Fitting a nanobody to a cytochrome b5 domain

A site that mixes greasy side chains with histidines and exposed backbone sets two problems for a binder: covering the nonpolar surface snugly, and finding partners for the polar groups buried along with it. The site here belonged to a cytochrome b5 heme-binding domain-containing protein from Actinomycetes, and the binder was a nanobody. All structures and outcomes below were predicted by a structural model and remain untested by experiment.

Target sequence: MGYTMDQVKANNTSASCWTVIDNNVYNLTNWISSHPGGAGAIRSLCGVDGTSSFKAQHANQSNPASRLSSYLLGPLSR

Starting nanobody: QVQLQESGGGLVQAGGSLRLSCAASGRTDSLKIMGWFRQAPGKEREFVAAIDLLFGDTKYVDSVKGRFTISRDNSKNTVYLEMNSLKPEDTAVYYCGAAKEVAPESRLLRAMDYWGQGTQVTVSS

Predicted starting complex, target first:
């Protein structure tokens, strides 16, 4: 059902990139491979909790993660 | 459903600067990337710069690197192009584009779902 932080940490490269945003796990591998600029900022989030970084870029938005819905794997399990 | 409105074009001397703005309105929450493109007379529209709306990563065509900067405001509804060290070859109509999906640079023009009307930039020698 849920995903662990150990699983997220194992996916810490641009070739297999998972991150956590607000306790949800996202597979961003295809975002990176499809991005015109190689997605440098998001590569730093691979394998870590990217919540604070993501929220900082979206501070004035009520539902900023909606654009990420197609990359959602599921909830983070504690 | 999404409308894009460019502004900030004009006439400037070589070496000068301009700042373009693109305001997006409508159902903008589906957009993942916005960019600037340009079309000179008799030429095809070409990619200039892009910024994604999720993480803010950018890409520039090589001819403008170090001279142009793409950015966005905190609301993510407005994108800017700061153009410095302008050259006569930068003369073109500049178009704002927006897409619901990202694509590599070589396909990005064709991936745009929405376009603005364009704003003229003229750089005199």
């Amino acid at each position: 059902m849920g995903y662990t932080m150990d699983q997220v940490k194992a996916n810490n490269t641009s070739a297999s990139c998972w991150t956590v945003i607000d306790n949800n796990v996202y597979n961003l591998t295809n975002w990176i491979s499809s991005h015109p600029g190689g997605a440098g900022a998001i590569r730093s989030l691979c394998g870590v909790d990217g919540t604070s970084s993501f929220k900082a870029q979206h501070a004035n938005q009520s539902n900023p993660a909606s654009r990420l819905s197609s990359y959602l794997l599921g909830p983070l399990s504690r | 459903q999404v409308q894009l409105q460019e502004s900030g074009g004009g006439l400037v001397q070589a070496g000068g600067s301009l700042r373009l703005s693109c305001a997006a309105s409508g159902r903008t929450d589906s957009l993942k990337i916005m960019g600037w493109f340009r079309q000179a007379p008799g030429k095809e529209r070409e990619f200039v710069a892009a910024i994604d709306l999720l993480f803010g990563d950018t890409k520039y065509v090589d001819s403008v690197k170090g001279r142009f900067t793409i950015s966005r405001d905190n609301s993510k509804n407005t994108v800017y192009l700061e153009m410095n060290s302008l050259k006569p070859e930068d003369t073109a109509v500049y178009y704002c584009g927006a897409a619901k999906e990202v694509a590599p640079e070589s396909r990005l023009l064709r991936a745009m779902d929405y376009w603005g009307q364009g704003t003229q930039v003229t750089v005199s020698s």

Residues are numbered sequentially along each chain, without an antibody numbering scheme. Each mutant was built on, and compared with, the best design so far, called the incumbent.

The first mutant combined F55W and K59P in CDR2, and showed far poorer predicted binding. F55 had nestled among the target's I21, L28, W31, I42, L45, F54 and L68, while K59 lay against the target's P36 and G37. The mutant could not be placed with confidence. Tryptophan may have overfilled the pocket, or proline may have distorted the backbone.

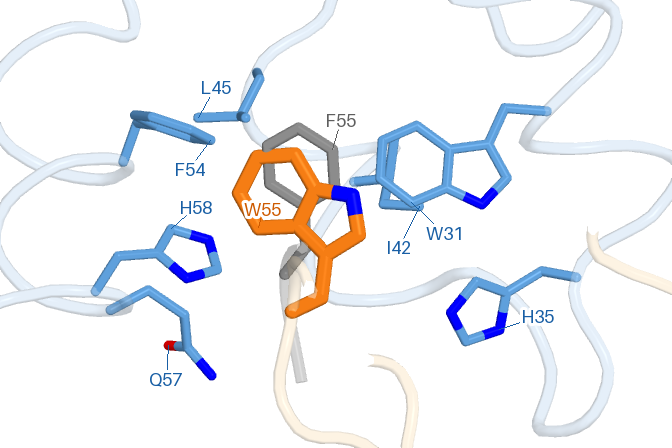
F55W near target W31, I42, L45 and F54, with the old side chain gray, the new one orange and target residues blue. In every panel, a dashed line is a polar contact in that particular model; the text goes by what most predictions agree on, which may be fewer bonds.

Together, the CDR2 mutations D52H and D57Y severely compromised predicted affinity. D52 had hydrogen-bonded to the target's H35, and D57 to the backbone of the target's G40, A41 and I42. No reliable complex emerged. A compact carboxylate is well suited to a run of backbone NH groups, an arrangement tyrosine could hardly copy, although either mutation might have been responsible.

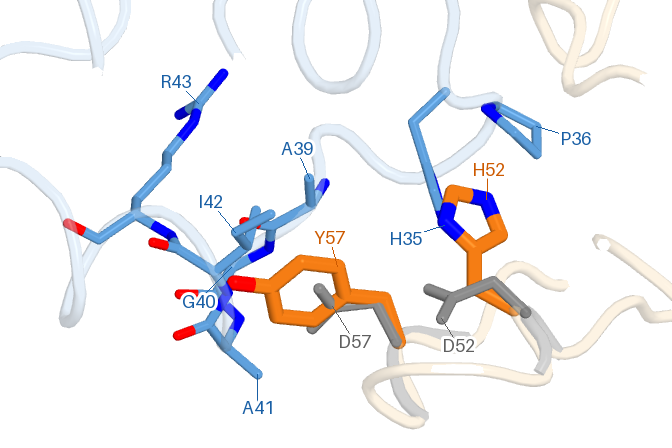
D52H and D57Y, laid onto the earlier pose, near target H35, G40, A41 and I42.

F55I was likely, relative to the incumbent, highly detrimental to binding. With the ring gone from the target's hydrophobic pocket, the model found no convincing fit. Isoleucine is also nonpolar, so this single mutation suggested that the pocket needed the reach and flat shape of phenylalanine as well as its greasiness.

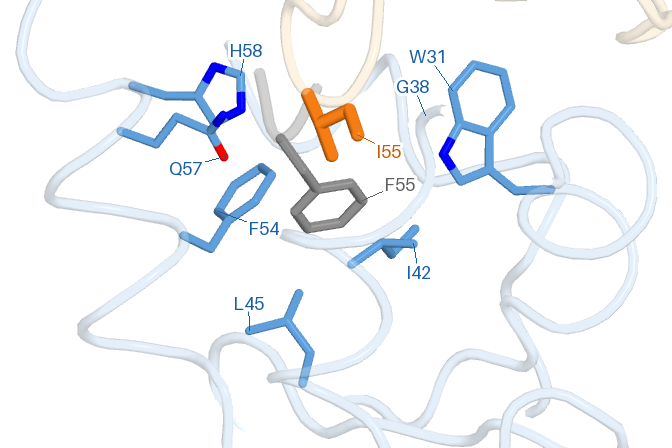
F55I near target W31, I42, L45 and F54.

Modeled next was F55Y with P104V in CDR3, and the pair appeared to impair binding greatly. The binding mode became uncertain. Tyrosine kept the ring but would have brought a hydroxyl into nonpolar surroundings. P104 had rested on the target's S34, and valine may also have loosened that loop, so the blame could not be assigned.

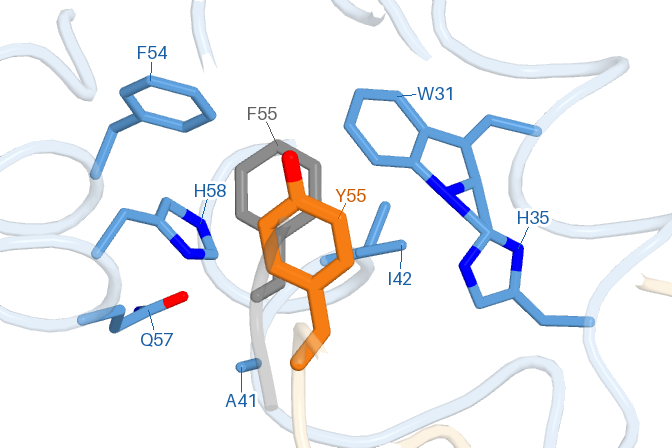
F55Y near target W31, H35, I42 and F54.

The affinity of the L108S mutant was estimated to be far lower than the incumbent's. L108, in CDR3, had leaned on the target's P36, and the serine version had no dependable pose. A small polar side chain would cover a proline ring poorly, though so large an effect hinted that the leucine also supported its own loop.

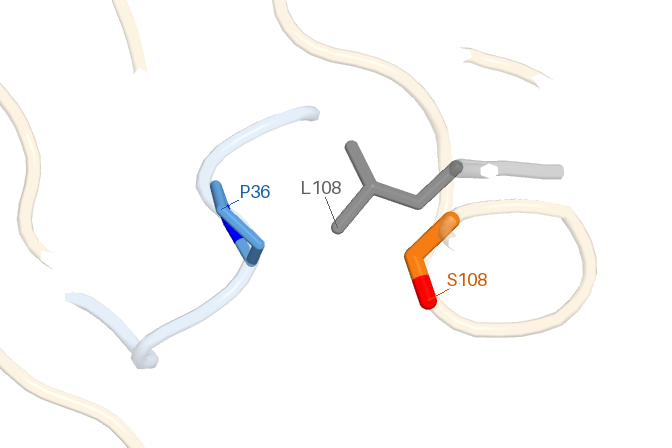
L108S beside target P36.

As a result of V102I in CDR3, predicted affinity was gained. Isoleucine touched the same target residues as valine had: W31, S34 and H35. It kept the branched, nonpolar shape and added one carbon, which probably filled the space beside the target's rings more completely. This mutant became the incumbent, and V102I was carried forward.

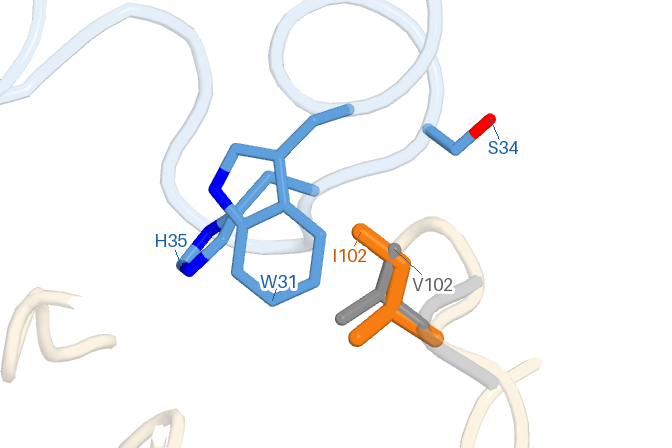
V102I against target W31, S34 and H35.

The mutant carrying I33Y in CDR1 and L54H in CDR2 showed much poorer predicted binding. I33 had contacted the target's P36, and L54 the target's W31, R67 and L68. With two aliphatic side chains exchanged for rigid, more polar rings, the nanobody found no credible placement. Crowding at either position was a plausible cause.

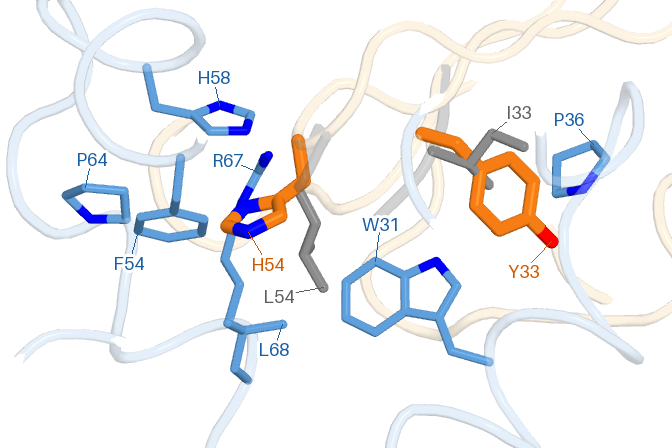
I33Y and L54H near target W31, P36, R67 and L68.

D29G in CDR1, combined with F55S, sharply compromised modeled affinity. D29 had only grazed the target's S66 and R67, whereas F55 filled the hydrophobic pocket. The mutant gave no trustworthy complex. Serine would have left that pocket largely empty, making it the likelier cause, though the pairing did not prove it.

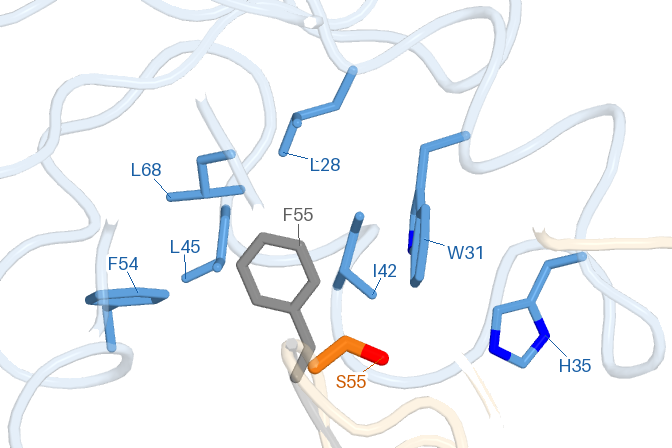
F55S, laid onto the earlier pose, near target L28, W31, I42, L45, F54 and L68.

E105F in CDR3 was likely very harmful to binding relative to the incumbent. The glutamate had scarcely reached the target's P36, yet its replacement left the model unsure how the proteins met. That faint contact did not explain the result. A large nonpolar ring may have disturbed the shape of CDR3.

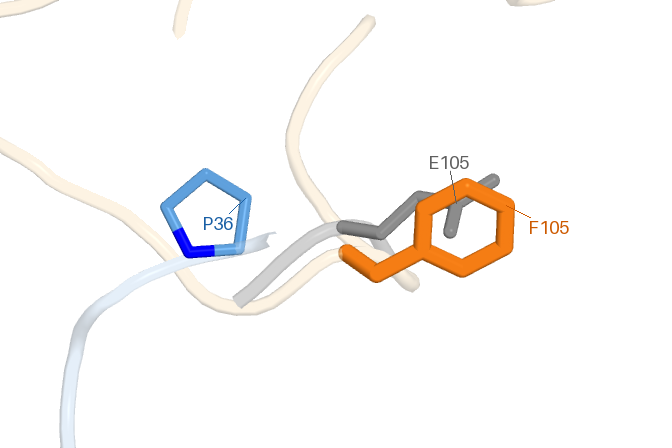
E105F beside target P36.

The pairing of D29P with G56D in CDR2 appeared, in the model, to impair binding severely. D29 had merely brushed the target's S66 and R67, and G56 the target's Q57, but no clear binding mode survived. Backbone geometry offered a possible explanation: proline restricts a loop, and glycine permits turns that other residues resist.

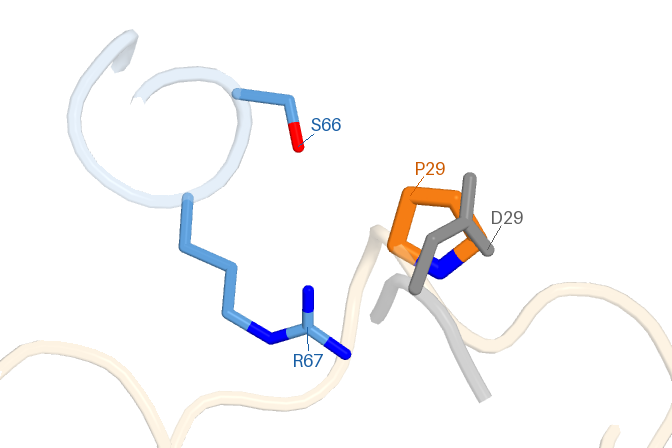
D29P near target S66 and R67.

The I102Q mutant's affinity was estimated to be far below the incumbent's. Isoleucine had fitted against the target's W31, S34 and H35, while the glutamine version could not be positioned reliably. Its amide may have given up water without finding a partner, at a spot that had accommodated two nonpolar side chains.

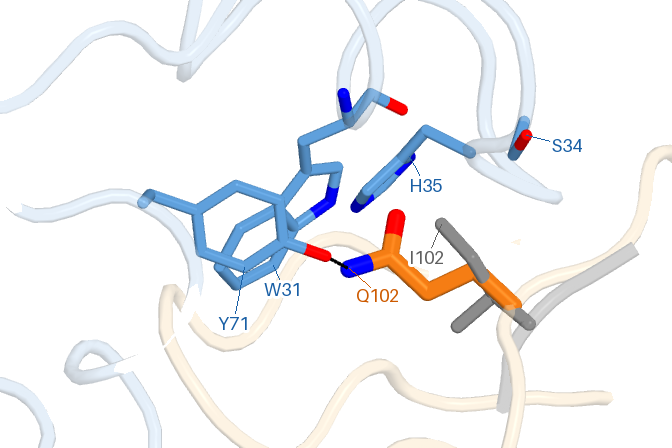
I102Q near target W31, S34, H35 and Y71.

With I102P, predicted affinity was lost, though less drastically. Proline still met the target's W31 and S34 but no longer reached H35. Elsewhere, the nanobody's D57 gained contact with the target's G38, while framework residue N74 lost its hydrogen bond to the backbone of the target's Q57. Being nonpolar but short, proline seemed to do only part of isoleucine's job.

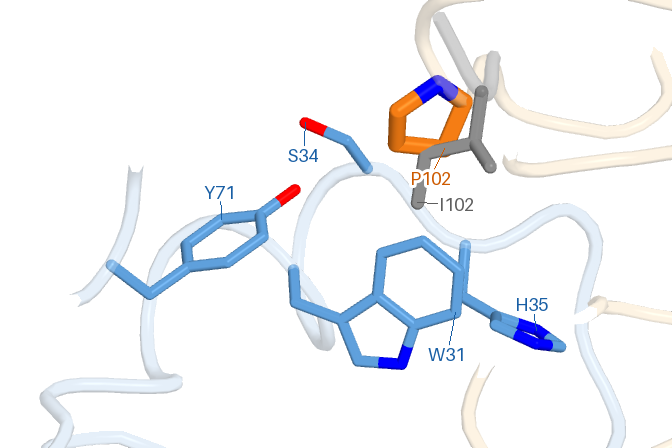
I102P near target W31, S34, H35 and Y71.

The mutant with I33L and L54A showed better predicted binding. L33 stayed on the target's P36. A54 kept contact with the target's W31 and the backbone hydrogen bond to H58, but gave up R67 and L68. The nanobody also lost the hydrogen bond from K32 to the target's S70, and the contact of P104 with the target's S34.

These losses did not account for the improvement. Alanine may have relieved crowding, which would fit the earlier result with histidine, or leucine may have suited the target's P36 better. Neither was tested alone, and both were carried forward in the new incumbent.

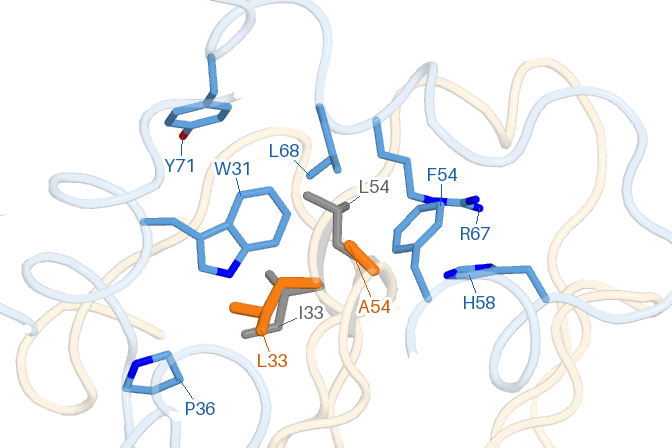
I33L and L54A near target W31, P36, H58, R67 and L68.

L31Q in CDR1, together with D52H, badly compromised predicted affinity. L31 had bonded to the target's R67 through its backbone, which glutamine could in principle also do. D52 had sat against the target's W31 and hydrogen-bonded to H35. No well-defined complex was obtained. Both mutants containing D52H had now fared badly, casting suspicion on the bulkier histidine without isolating it.

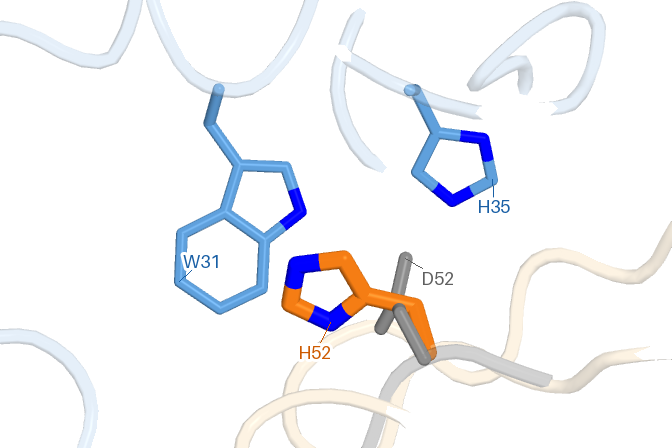
D52H, laid onto the earlier pose, near target W31 and H35.

L31R with L53N in CDR2 was likely strongly detrimental to binding. Both leucines had engaged the target's R67, L31 by its backbone and L53 by packing, and the mutant's placement was doubtful. One mutation put a positive charge near that arginine and the other removed nonpolar cover from it. Either could have been costly, as could a change in how the loops packed.

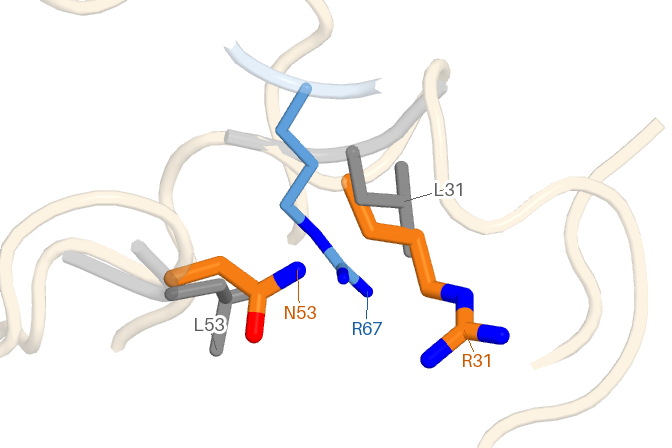
L31R and L53N, laid onto the earlier pose, near target R67.

K32A in CDR1 was modeled with I102P, and the combination appeared to weaken binding greatly. A32 still touched the target's W31, while P102 again missed the target's H35. New hydrogen bonds joined the D29 backbone to the target's S66, D52 to the target's W31, and the L53 backbone to the target's R67, although L53 stopped packing there. The extra bonds evidently did not compensate. The drop exceeded that of I102P alone on the previous incumbent, so the lysine may have mattered too.

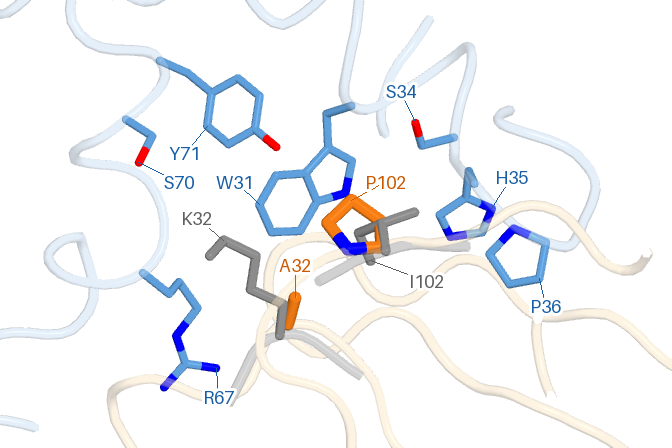
K32A and I102P near target W31, S34, H35 and S70.

The affinity of the D29G mutant was estimated to be close to the incumbent's, and the incumbent was kept. Glycine, like aspartate, only skimmed the target's S66 and R67, so this side chain seemed to contribute little. That also pointed to F55S as the source of the earlier drop when the two were paired.

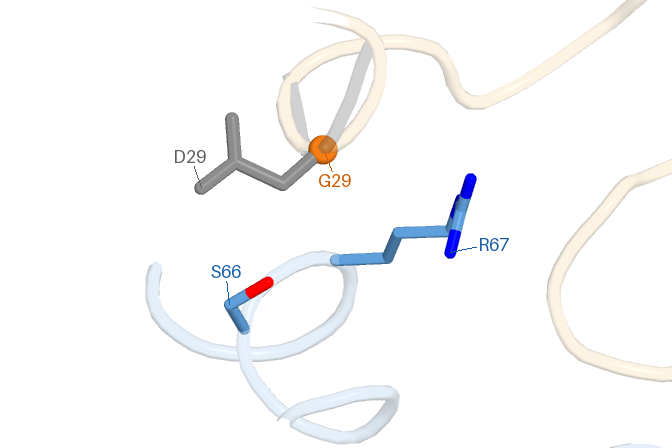
D29G near target S66 and R67.

The best design overall carried I33L, L54A and V102I. It was predicted to bind far better than the starting nanobody, with moderate confidence in the modeled interface.

Final nanobody: QVQLQESGGGLVQAGGSLRLSCAASGRTDSLKLMGWFRQAPGKEREFVAAIDLAFGDTKYVDSVKGRFTISRDNSKNTVYLEMNSLKPEDTAVYYCGAAKEIAPESRLLRAMDYWGQGTQVTVSS

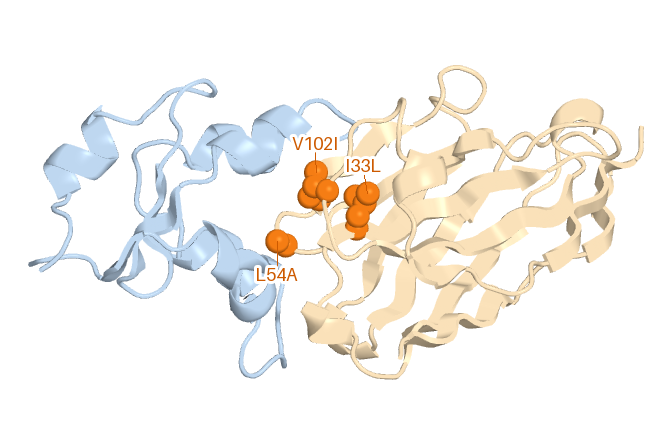
The final complex, with the target pale blue, the nanobody pale orange and the side chains that differ from the start as orange spheres.

For this target, the predictions favored phenylalanine at binder position 55, in the pocket lined by the target's L28, W31, I42, L45, F54 and L68. They favored isoleucine at 102 against the target's W31, S34 and H35, leucines at 33 and 108 on the target's P36, and alanine at 54, whose benefit was seen only alongside L33. Aspartates at 52 and 57 supplied hydrogen bonds to the target's H35 and the backbone of G40 to I42, though neither was changed alone. Binder backbone bonds from T28 and L31 to the target's R67, A54 to H58 and A103 to S34 rounded out the interface, with framework residues R72 and N74 bonding to the target's Q57.

The predictions argued against replacing F55, putting polar side chains at 102 or 108, using proline at 102, or adding a bulky ring at 105. Modest changes among aliphatic side chains, with the aromatic anchor and both aspartates left in place, gave the best expected binding.